A tyrosine on a β-strand of the FimD/PapC C-terminal domain-containing protein from Acinetobacter baumannii offers a binder both an aromatic face and a hydroxyl group. An 88-residue minibinder covers this ring and pairs its first strand with a strand near the target's N-terminus.

Target sequence: MPTKNAVVKVKFDVVNGQNILASLKTADQQPLTLGAVIYNADKKNIGLVGLDGSAYITGAKPQETLVAKWGDDASEQCHFTLPALQPVNNGYAEAELNCVQ

Starting binder: GNAIVDGENEAFLFLYKGYNLFLVPKEAVPKDDDYWNITFEAVLKEKDGSWLSPVPLTITFPKDFTDDDVIAAFENMDEIIAEIRAQQ

Computed backbone of the complex, before any changes:
């Protein structure tokens, strides 16, 4: 049976920067894995991937390269580089991003 | 201690009926000697793929509340989603 009211709790690090409402896909146009955690260059946890590749990202810097991880193996991660983004949703930016393995 | 009151950042992702609902604690303010007012930023993506504007939700918890109390407070997702929509 599919999970209906699942809750995922993730500790985020405090990082100043841009808040992003994102859609993440791999090169095959597949949405990124539910529960993937997004890390910045300082290895701080700044984001979480929900259903259909939908992600909440906080504390991002312009043009920063971020890493999404869903496991411990080198093959269980991908990276993406943020474009220049303008806030549109009450101070949040929206982006569609391709995550490269 | 409770991570929210201790100033640690946490996020809760609720996967209700295909919705993406992110709840991010932003502020903890004592209401009185026995209670906290905790303000969450609520981030909802509609089923049609559109993001709603993030909105604040404030919930009162007893001082000894836990993460499970937070999860229980948002278990009535239909009411939470209705509130987020009403603030648009």
């Amino acid at each position: 049976m599919p999970t209906k009211n699942a809750v995922v709790k993730v500790k985020f690090d405090v990082v100043n920067g841009q808040n992003i409402l994102a859609s993440l896909k791999t090169a095959d146009q597949q949405p990124l894995t539910l529960g993937a955690v997004i890390y910045n260059a300082d290895k701080k946890n700044i984001g979480l991937v929900g259903l259909d590749g939908s992600a909440y990202i906080t504390g991002a810097k312009p043009q920063e390269t971020l890493v999404a991880k869903w496991g411990d193996d080198a093959s269980e991660q991908c990276h993406f580089t943020l474009p220049a983004l303008q806030p549109v949703n009450n101070g949040y930016a929206e982006a569609e991003l391709n995550c490269v393995q | 201690g409770n991570a929210i009151v201790d100033g640690e950042n946490e996020a809760f992702l609720f996967l209700y009926k295909g919705y993406n609902l992110f709840l991010v604690p932003k502020e903890a303010v004592p209401k009185d000697d026995d209670y906290w007012n905790i303000t969450f930023e609520a981030v909802l993506k509609e089923k049609d793929g559109s993001w709603l504007s993030p909105v604040p939700l404030t919930i009162t918890f007893p001082k000894d509340f836990t993460d499970d109390d937070v999860i229980a407070a948002f278990e009535n997702m239909d009411e939470i989603i209705a509130e987020i929509r009403a603030q648009q």

That tyrosine is the target's Tyr56. Every structure and binding outcome here comes from computation, not measurement. Each variant is built on the running best, initially the starting binder.

## Variant 1: positions 22, 51 and 71

The substitutions are phenylalanine 22 to tyrosine, tryptophan 51 to phenylalanine and isoleucine 71 to lysine. On the target, the original residues respectively touch Leu48, Ala55 and Tyr56; Leu21, Ser54 and Glu94; and Val7. Predicted affinity decreases relative to the running best.

The new tyrosine hydrogen-bonds to the target's backbone at Gly50 and Ser54, but the other two positions give up Glu94 and Val7. No single substitution can be blamed.

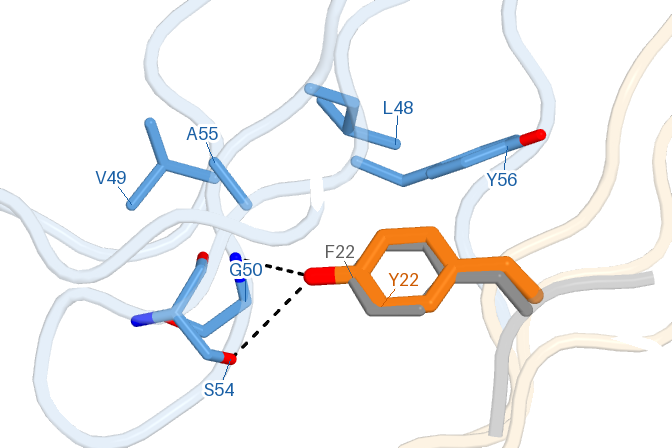
Phenylalanine 22 to tyrosine near the target's Gly50, Ser54 and Tyr56, with the old side chain gray, the new orange and target residues blue. Only one of the repeated predictions is pictured each time, with dashes for its possible hydrogen bonds; the text follows the consensus of the predictions, so the two can differ.

## Variant 2: positions 13 and 45

Leucine 13, which pairs backbones with the target's Val8 and touches Leu48, changes to threonine. Lysine 45, hydrogen-bonded to the target's Ser54, changes to glutamine. This variant is predicted to bind far less tightly.

The binder shifts, the Val8 pairing disappears, and the glutamine turns to the target's Leu51. A short polar residue may support the strand pairing poorly.

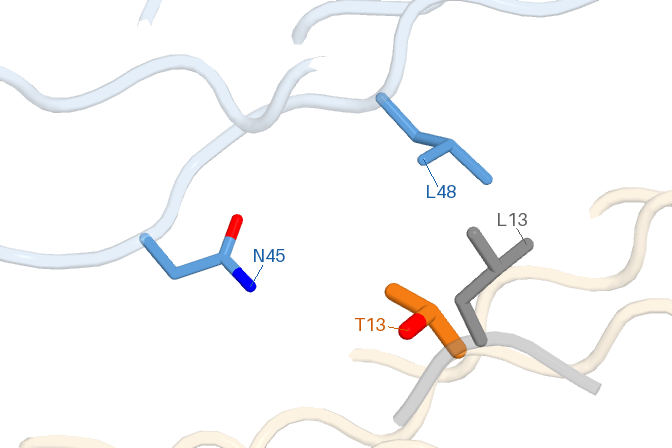
Leucine 13 to threonine near the target's Asn45 and Leu48, with the old binder overlaid on the new pose.

## Variant 3: positions 20 and 22

The second strand receives asparagine 20 to serine and phenylalanine 22 to leucine. The asparagine hydrogen-bonds to the target's Leu51 backbone, while the ring spans Leu48, Ala55 and Tyr56. According to the structural model, binding decreases greatly.

Serine only grazes the target's Gly50 and Leu51, and leucine retains just Tyr56. Both seem too small to fill their places.

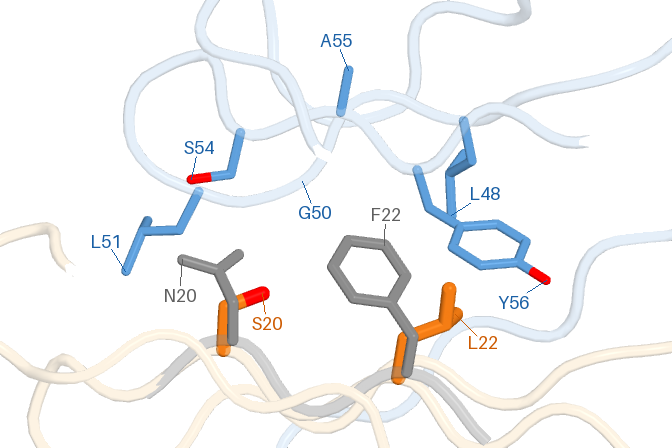
Phenylalanine 22 to leucine and asparagine 20 to serine, with the target's Leu48, Leu51 and Tyr56.

## Variant 4: positions 22 and 85

Phenylalanine 22 to tryptophan enlarges the ring over the target's Leu48, Ala55 and Tyr56, while arginine 85 to lysine alters a helix residue without lasting target contact. The modelled complex is likely tighter, and both substitutions carry forward.

The tryptophan lies against the target's Ser54, Ala55 and Tyr56 and hydrogen-bonds to the Leu48 backbone. An indole combines a broad face with an NH donor, which plausibly suits this patch. The lysine makes no steady contact, though neither change is tested alone.

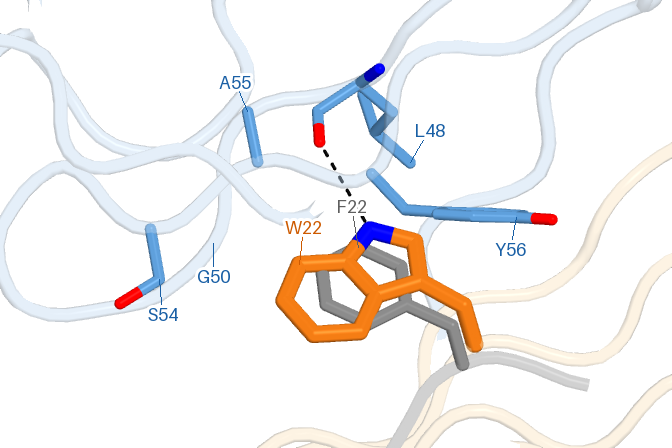
Phenylalanine 22 to tryptophan among the target's Leu48, Ser54, Ala55 and Tyr56.

## Variant 5: positions 20, 41 and 54

This variant combines asparagine 20 to tryptophan, glutamate 41 to valine and proline 54 to tyrosine. The asparagine hydrogen-bonds to the target's Leu51, the glutamate to Tyr56 and Tyr92, and the proline rests on Tyr92. The mutant is expected to bind far less avidly.

No reliable binding arrangement emerges, so new contacts cannot be assigned. Crowding and lost hydrogen bonds are both possible causes.

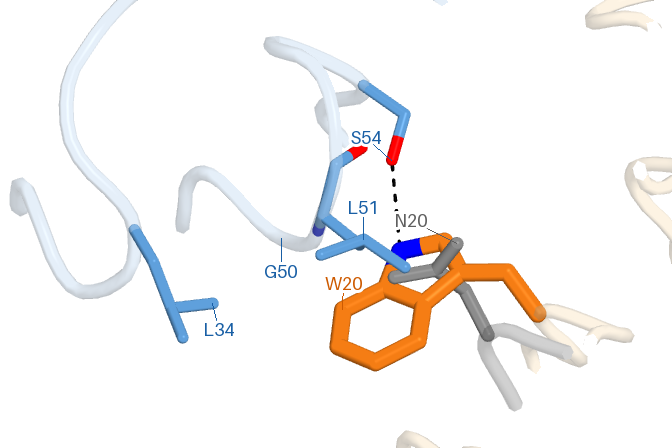
Asparagine 20 to tryptophan, with the target's Leu34, Gly50, Leu51 and Ser54.

## Variant 6: positions 24, 25 and 71

The substitutions are valine 24 to phenylalanine, proline 25 to serine and isoleucine 71 to glutamate. The valine touches the target's Phe12 and Tyr56, the isoleucine touches Val7, and the proline has no steady partner. With these changes in the binder, predicted affinity rises, and all three join the running best.

The phenylalanine extends to the target's Thr58, the serine brushes Phe12, and the glutamate hydrogen-bonds to the Ala6 backbone. The binder's Leu13 also gains a backbone bond to the target's Val7. Fuller aromatic packing and better strand pairing may both contribute.

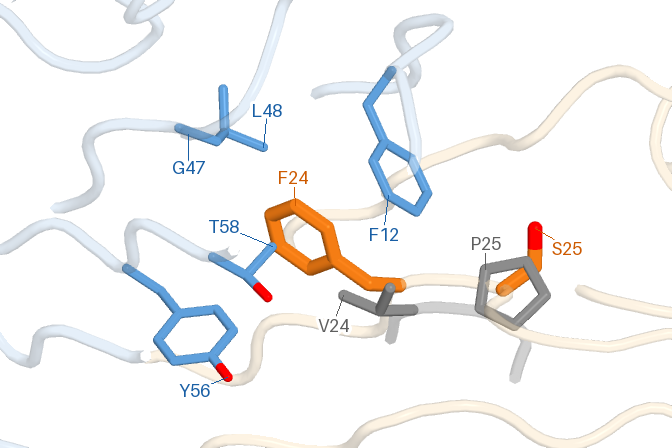
Valine 24 to phenylalanine and proline 25 to serine near the target's Phe12, Tyr56 and Thr58.

## Variant 7: positions 13, 51 and 71

Leucine 13 to valine accompanies tryptophan 51 to leucine and glutamate 71 to tryptophan. The outgoing residues respectively meet the target's Val7, Val8 and Gly50; Leu21, Ser54 and Glu94; and Ala6. Computed affinity decreases sharply.

Hydrogen bonds to the target's Val7 and Ala6 vanish, and the new loop leucine moves toward Tyr56 and Tyr92. A looser hold on the target's N-terminal segment may be partly responsible.

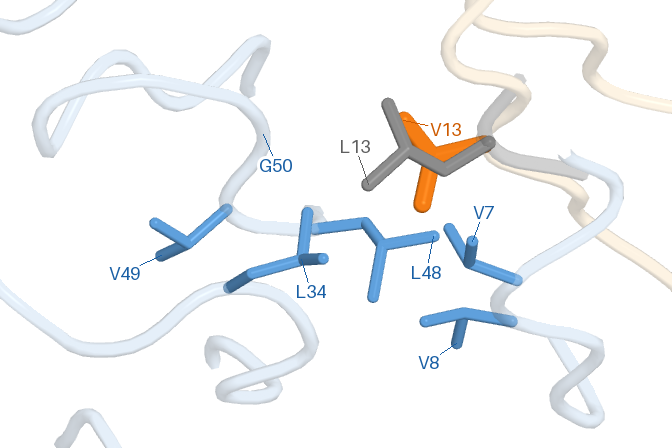
Leucine 13 to valine beside the target's Val7, Val8, Leu34 and Leu48.

## Variant 8: positions 26, 52 and 54

Here the changes are lysine 26 to glutamate, leucine 52 to methionine and proline 54 to aspartate. The lysine contacts the target's Phe12 and hydrogen-bonds to Thr58, the leucine skims Leu21, and the proline meets Tyr56 and Tyr92. The variant is predicted to bind much less tightly.

The glutamate disengages, although methionine reaches the target's Leu21, Tyr56 and Tyr92 and aspartate hydrogen-bonds to Tyr56. Carboxylates, which are costly to strip of water, may suit this aromatic surface poorly.

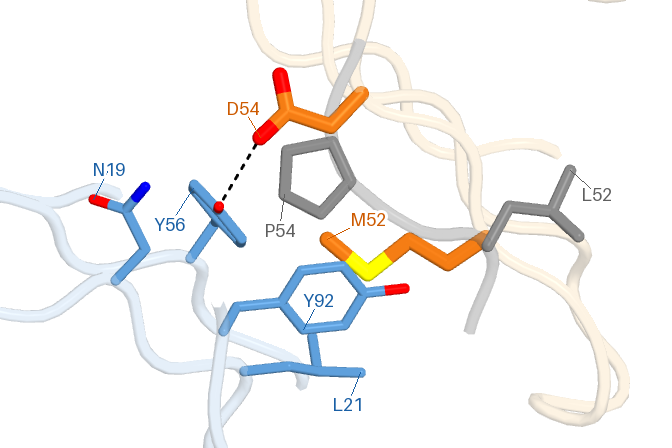
Proline 54 to aspartate and leucine 52 to methionine near the target's Leu21, Tyr56 and Tyr92.

## Variant 9: positions 15 and 43

Leucine 15, which touches the target's Val7 and Leu51 and bonds through its backbone to Lys4, changes to tryptophan. Valine 43, against the target's Tyr56, changes to glycine. In the model, binding decreases greatly.

The tryptophan finds the target's Ala6, Val8, Leu34 and Leu51 but loses the Lys4 bond, and glycine scarcely reaches Tyr56. Glycine probably leaves a gap and may weaken the binder's third strand.

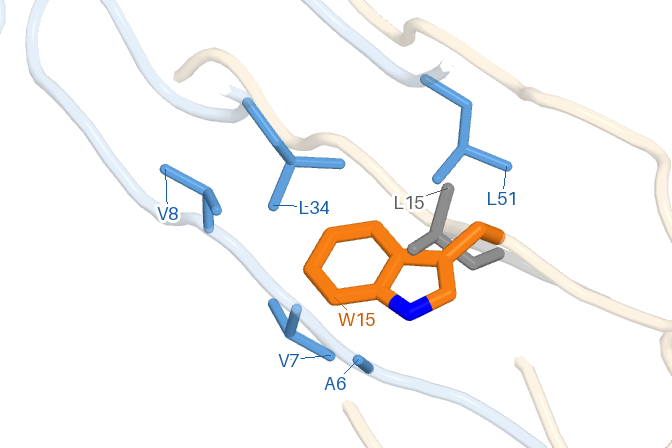
Leucine 15 to tryptophan among the target's Ala6, Val8, Leu34 and Leu51.

## Variant 10: positions 11, 54 and 75

Alanine 11 to tryptophan comes with proline 54 to glutamate and glutamate 75 to tyrosine. The alanine pairs with the target's Val10 and touches Phe12, the proline meets Tyr56 and Tyr92, and the old glutamate grazes Pro2 and Lys4. The predicted complex is likely looser.

The tryptophan spreads to the target's Leu48, Tyr56 and Thr58, and the tyrosine settles on Pro2 and Thr3. The new glutamate, however, only brushes the target's Asn19. Losing the proline's packing may outweigh the gains.

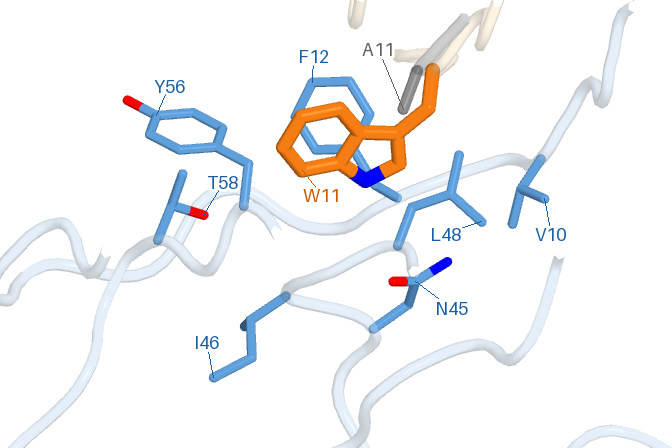
Alanine 11 to tryptophan near the target's Val10, Phe12, Leu48 and Tyr56.

## Variant 11: positions 9, 13 and 25

The substitutions are asparagine 9 to aspartate, leucine 13 to methionine and serine 25 to glutamine. The asparagine touches the target's Phe12 and Val14, the leucine pairs with Val7 and Val8, and the serine skims Phe12. By prediction, this mutant should bind far less avidly.

Aspartate keeps only its backbone bond to the target's Phe12, methionine loses Val7, and glutamine has no lasting partner. The paired strands again appear disturbed.

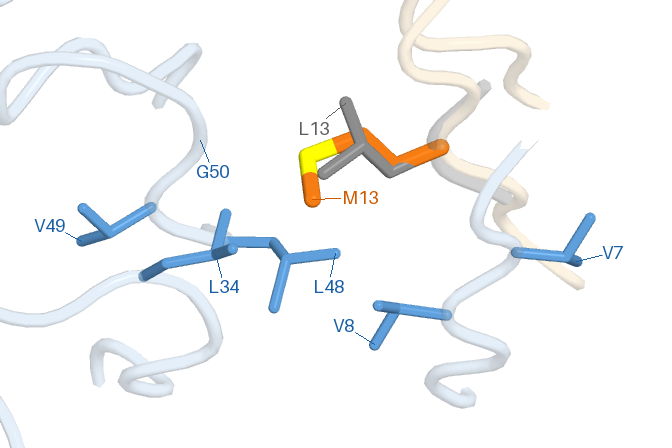
Leucine 13 to methionine beside the target's Val7, Val8, Leu48 and Val49.

## Variant 12: positions 67 and 75

The first helix receives aspartate 67 to alanine and glutamate 75 to threonine. The aspartate forms a salt bridge with the target's Lys9, while the glutamate lightly contacts Pro2 and Lys4. With both substitutions in place, predicted affinity roughly holds, and the running best is retained.

The salt bridge disappears and threonine makes no steady contact. The charge pair seems dispensable, perhaps because water competes for it.

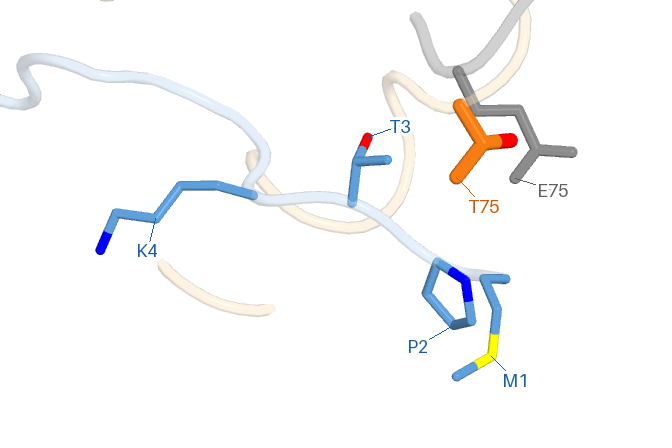
Glutamate 75 to threonine near the target's Pro2, Thr3 and Lys4.

## Variant 13: positions 9, 13 and 14

This variant combines asparagine 9 to glycine, leucine 13 to lysine and phenylalanine 14 to tryptophan. The first two pair with the target's backbone at Phe12 and at Val7 and Val8, and the ring covers Lys4, Asn5 and Ala6. Modelled affinity drops far below that of the running best.

The binder shifts, and these positions keep only a faint contact between the lysine and the target's Leu48. A charge among nonpolar neighbors and a flexible glycine could each undermine the pairing.

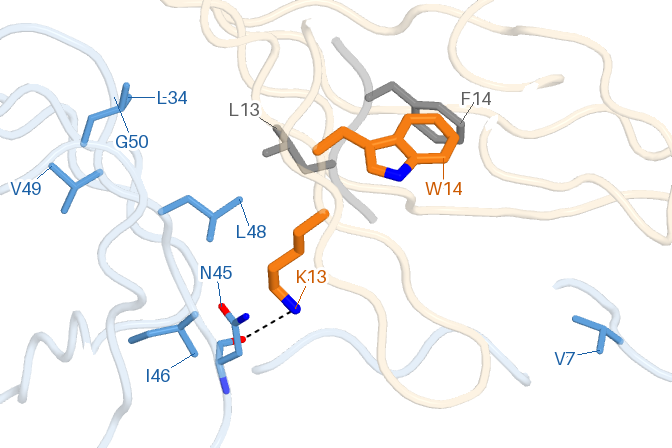
Leucine 13 to lysine and phenylalanine 14 to tryptophan, with the target's Val7, Leu34 and Leu48.

## Variant 14: positions 12, 20 and 51

Phenylalanine 12 to tyrosine accompanies asparagine 20 to histidine and tryptophan 51 to isoleucine. The original residues respectively contact the target's Ala6 and Lys9; Leu51; and Leu21, Ser54 and Glu94. The variant is computed to bind much less tightly.

Tyrosine preserves the old contacts, but histidine loses the hydrogen bond to the target's Leu51, and isoleucine trades Ser54 and Glu94 for Tyr92. Either loss could matter.

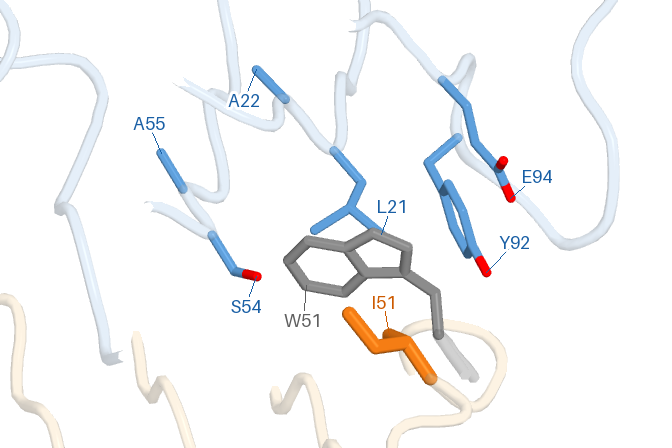
Tryptophan 51 to isoleucine among the target's Leu21, Ser54, Tyr92 and Glu94.

## Variant 15: positions 8, 26 and 52

The changes are glutamate 8 to threonine, lysine 26 to phenylalanine and leucine 52 to methionine. The glutamate forms a salt bridge with the target's Lys11, the lysine hydrogen-bonds to Thr58, and the leucine grazes Leu21. According to the model, binding decreases.

Both polar links go, while the new ring lies on the target's Phe12 and Val14 and methionine remains marginal. The ring's packing apparently does not repay the losses.

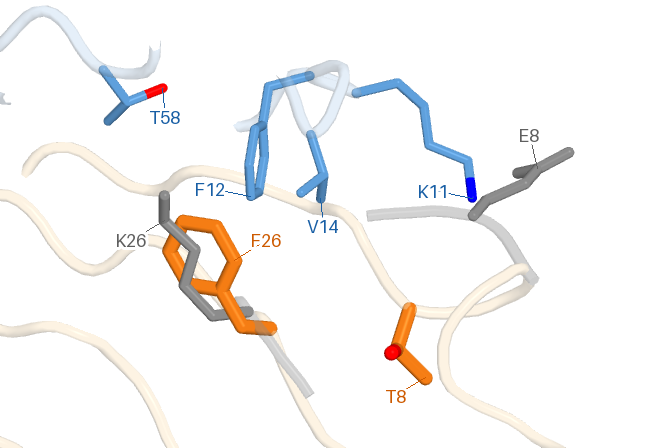
Lysine 26 to phenylalanine and glutamate 8 to threonine near the target's Lys11, Phe12, Val14 and Thr58.

## Variant 16: positions 15 and 41

Leucine 15, in contact with the target's Lys4, Val7 and Leu51, changes to methionine. Glutamate 41, hydrogen-bonded to the target's Tyr56, changes to leucine. The modelled complex is likely much looser.

Methionine adds the target's Leu34 but loses the backbone bond to Lys4. The new leucine touches the target's Tyr56 without a hydrogen bond, and the binder's Trp22 leaves that ring. These modest substitutions may unsettle their neighbors.

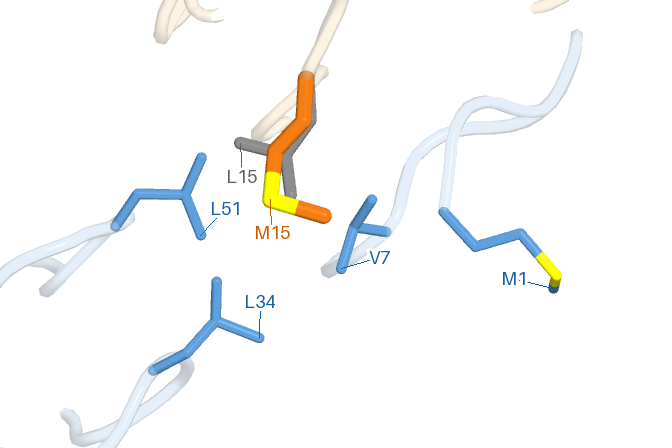
Leucine 15 to methionine beside the target's Val7, Leu34 and Leu51.

## Variant 17: positions 51 and 53

One binder loop receives tryptophan 51 to phenylalanine and serine 53 to alanine. The tryptophan covers the target's Leu21, Ser54 and Glu94, and the serine hydrogen-bonds to Tyr92. The mutant is expected to bind about as avidly as the running best, which stays unchanged.

Phenylalanine keeps the target's Leu21 and alanine still touches Tyr92. A smaller aromatic ring seems sufficient here, and the serine's hydrogen bond appears optional.

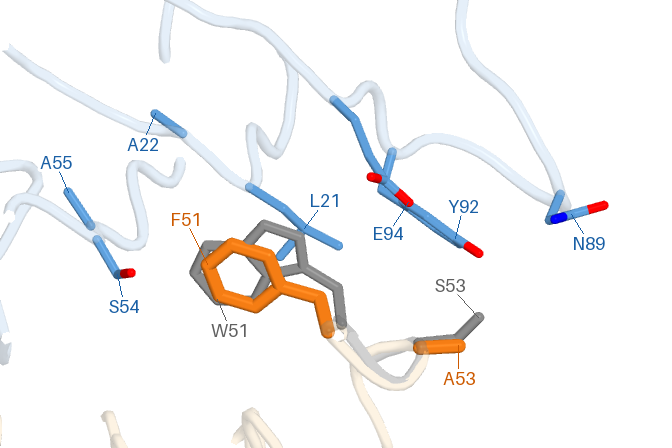
Tryptophan 51 to phenylalanine and serine 53 to alanine near the target's Leu21, Tyr92 and Glu94.

## Variant 18: positions 10, 41 and 72

The substitutions are glutamate 10 to serine, glutamate 41 to methionine and alanine 72 to glutamate. The first skims the target from Lys9 to Phe12, the second hydrogen-bonds to Tyr56, and the third has no steady contact. With these in the binder, predicted affinity stays about level, and none is adopted.

Serine remains peripheral, the new glutamate finds no partner, and methionine only brushes the target's Tyr56. That hydrogen bond therefore seems inessential, which suggests that its loss alone does not explain variant 16.

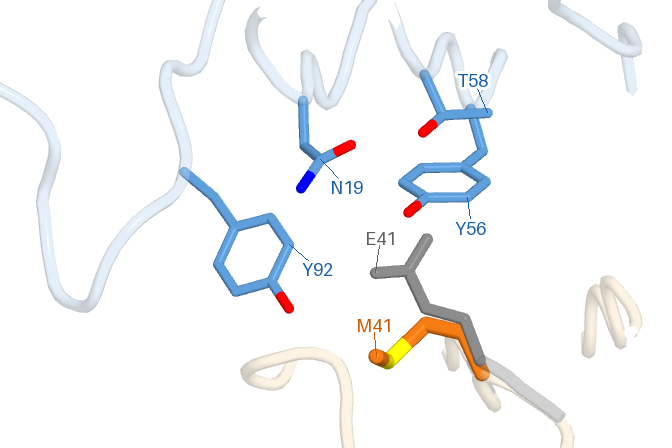
Glutamate 41 to methionine near the target's Asn19, Tyr56, Thr58 and Tyr92.

## Variant 19: positions 25 and 43

Serine 25 to methionine and valine 43 to methionine replace residues that respectively graze the target's Phe12 and rest on Tyr56. Predicted affinity decreases steeply.

The binder's Met25 has no lasting contact, while its Met43 reaches the target's Leu21, Tyr56 and Tyr92. The binder shifts and loses its backbone bond to the target's Val7, possibly because the longer side chain at position 43 acts as a wedge.

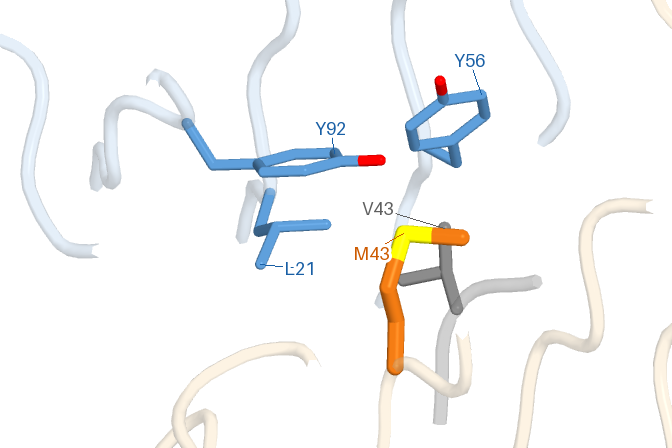
Valine 43 to methionine among the target's Leu21, Tyr56 and Tyr92.

## What the target asks of a binder

The best design overall is variant 6, predicted to bind far more tightly than the starting binder. It carries phenylalanine 22 to tryptophan, valine 24 to phenylalanine, proline 25 to serine, isoleucine 71 to glutamate and arginine 85 to lysine.

Final binder: GNAIVDGENEAFLFLYKGYNLWLFSKEAVPKDDDYWNITFEAVLKEKDGSWLSPVPLTITFPKDFTDDDVEAAFENMDEIIAEIKAQQ

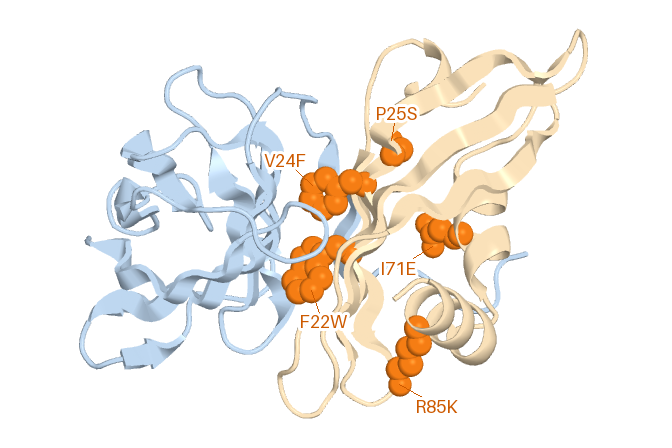
The final complex, with the target pale blue, the binder pale orange and side chains that differ from the start as orange spheres.

The predictions favor intact strand pairing, with the binder's Asn9, Ala11 and Leu13 bonded to the target's backbone at Phe12, Val10, Val8 and Val7. Leucine appears preferred at binder positions 13 and 15, since every variant replacing either fares far worse, though always with other substitutions present.

Around the target's Tyr56, they favor the binder's aromatic Trp22 and Phe24, supported by compact Val43 and Pro54. Also worth keeping on the binder are Asn20, which bonds to the target's Leu51 backbone, and an aromatic ring at position 51 against the target's Leu21. The polar links made by the binder's Glu41, Ser53 and Asp67 appear negotiable.

The predictions argue against shrinking binder position 22, removing or lengthening the side chain at 43, and placing an acid at 54. They favor added bulk only where it extends the packing while leaving the paired strands and neighboring contacts in place.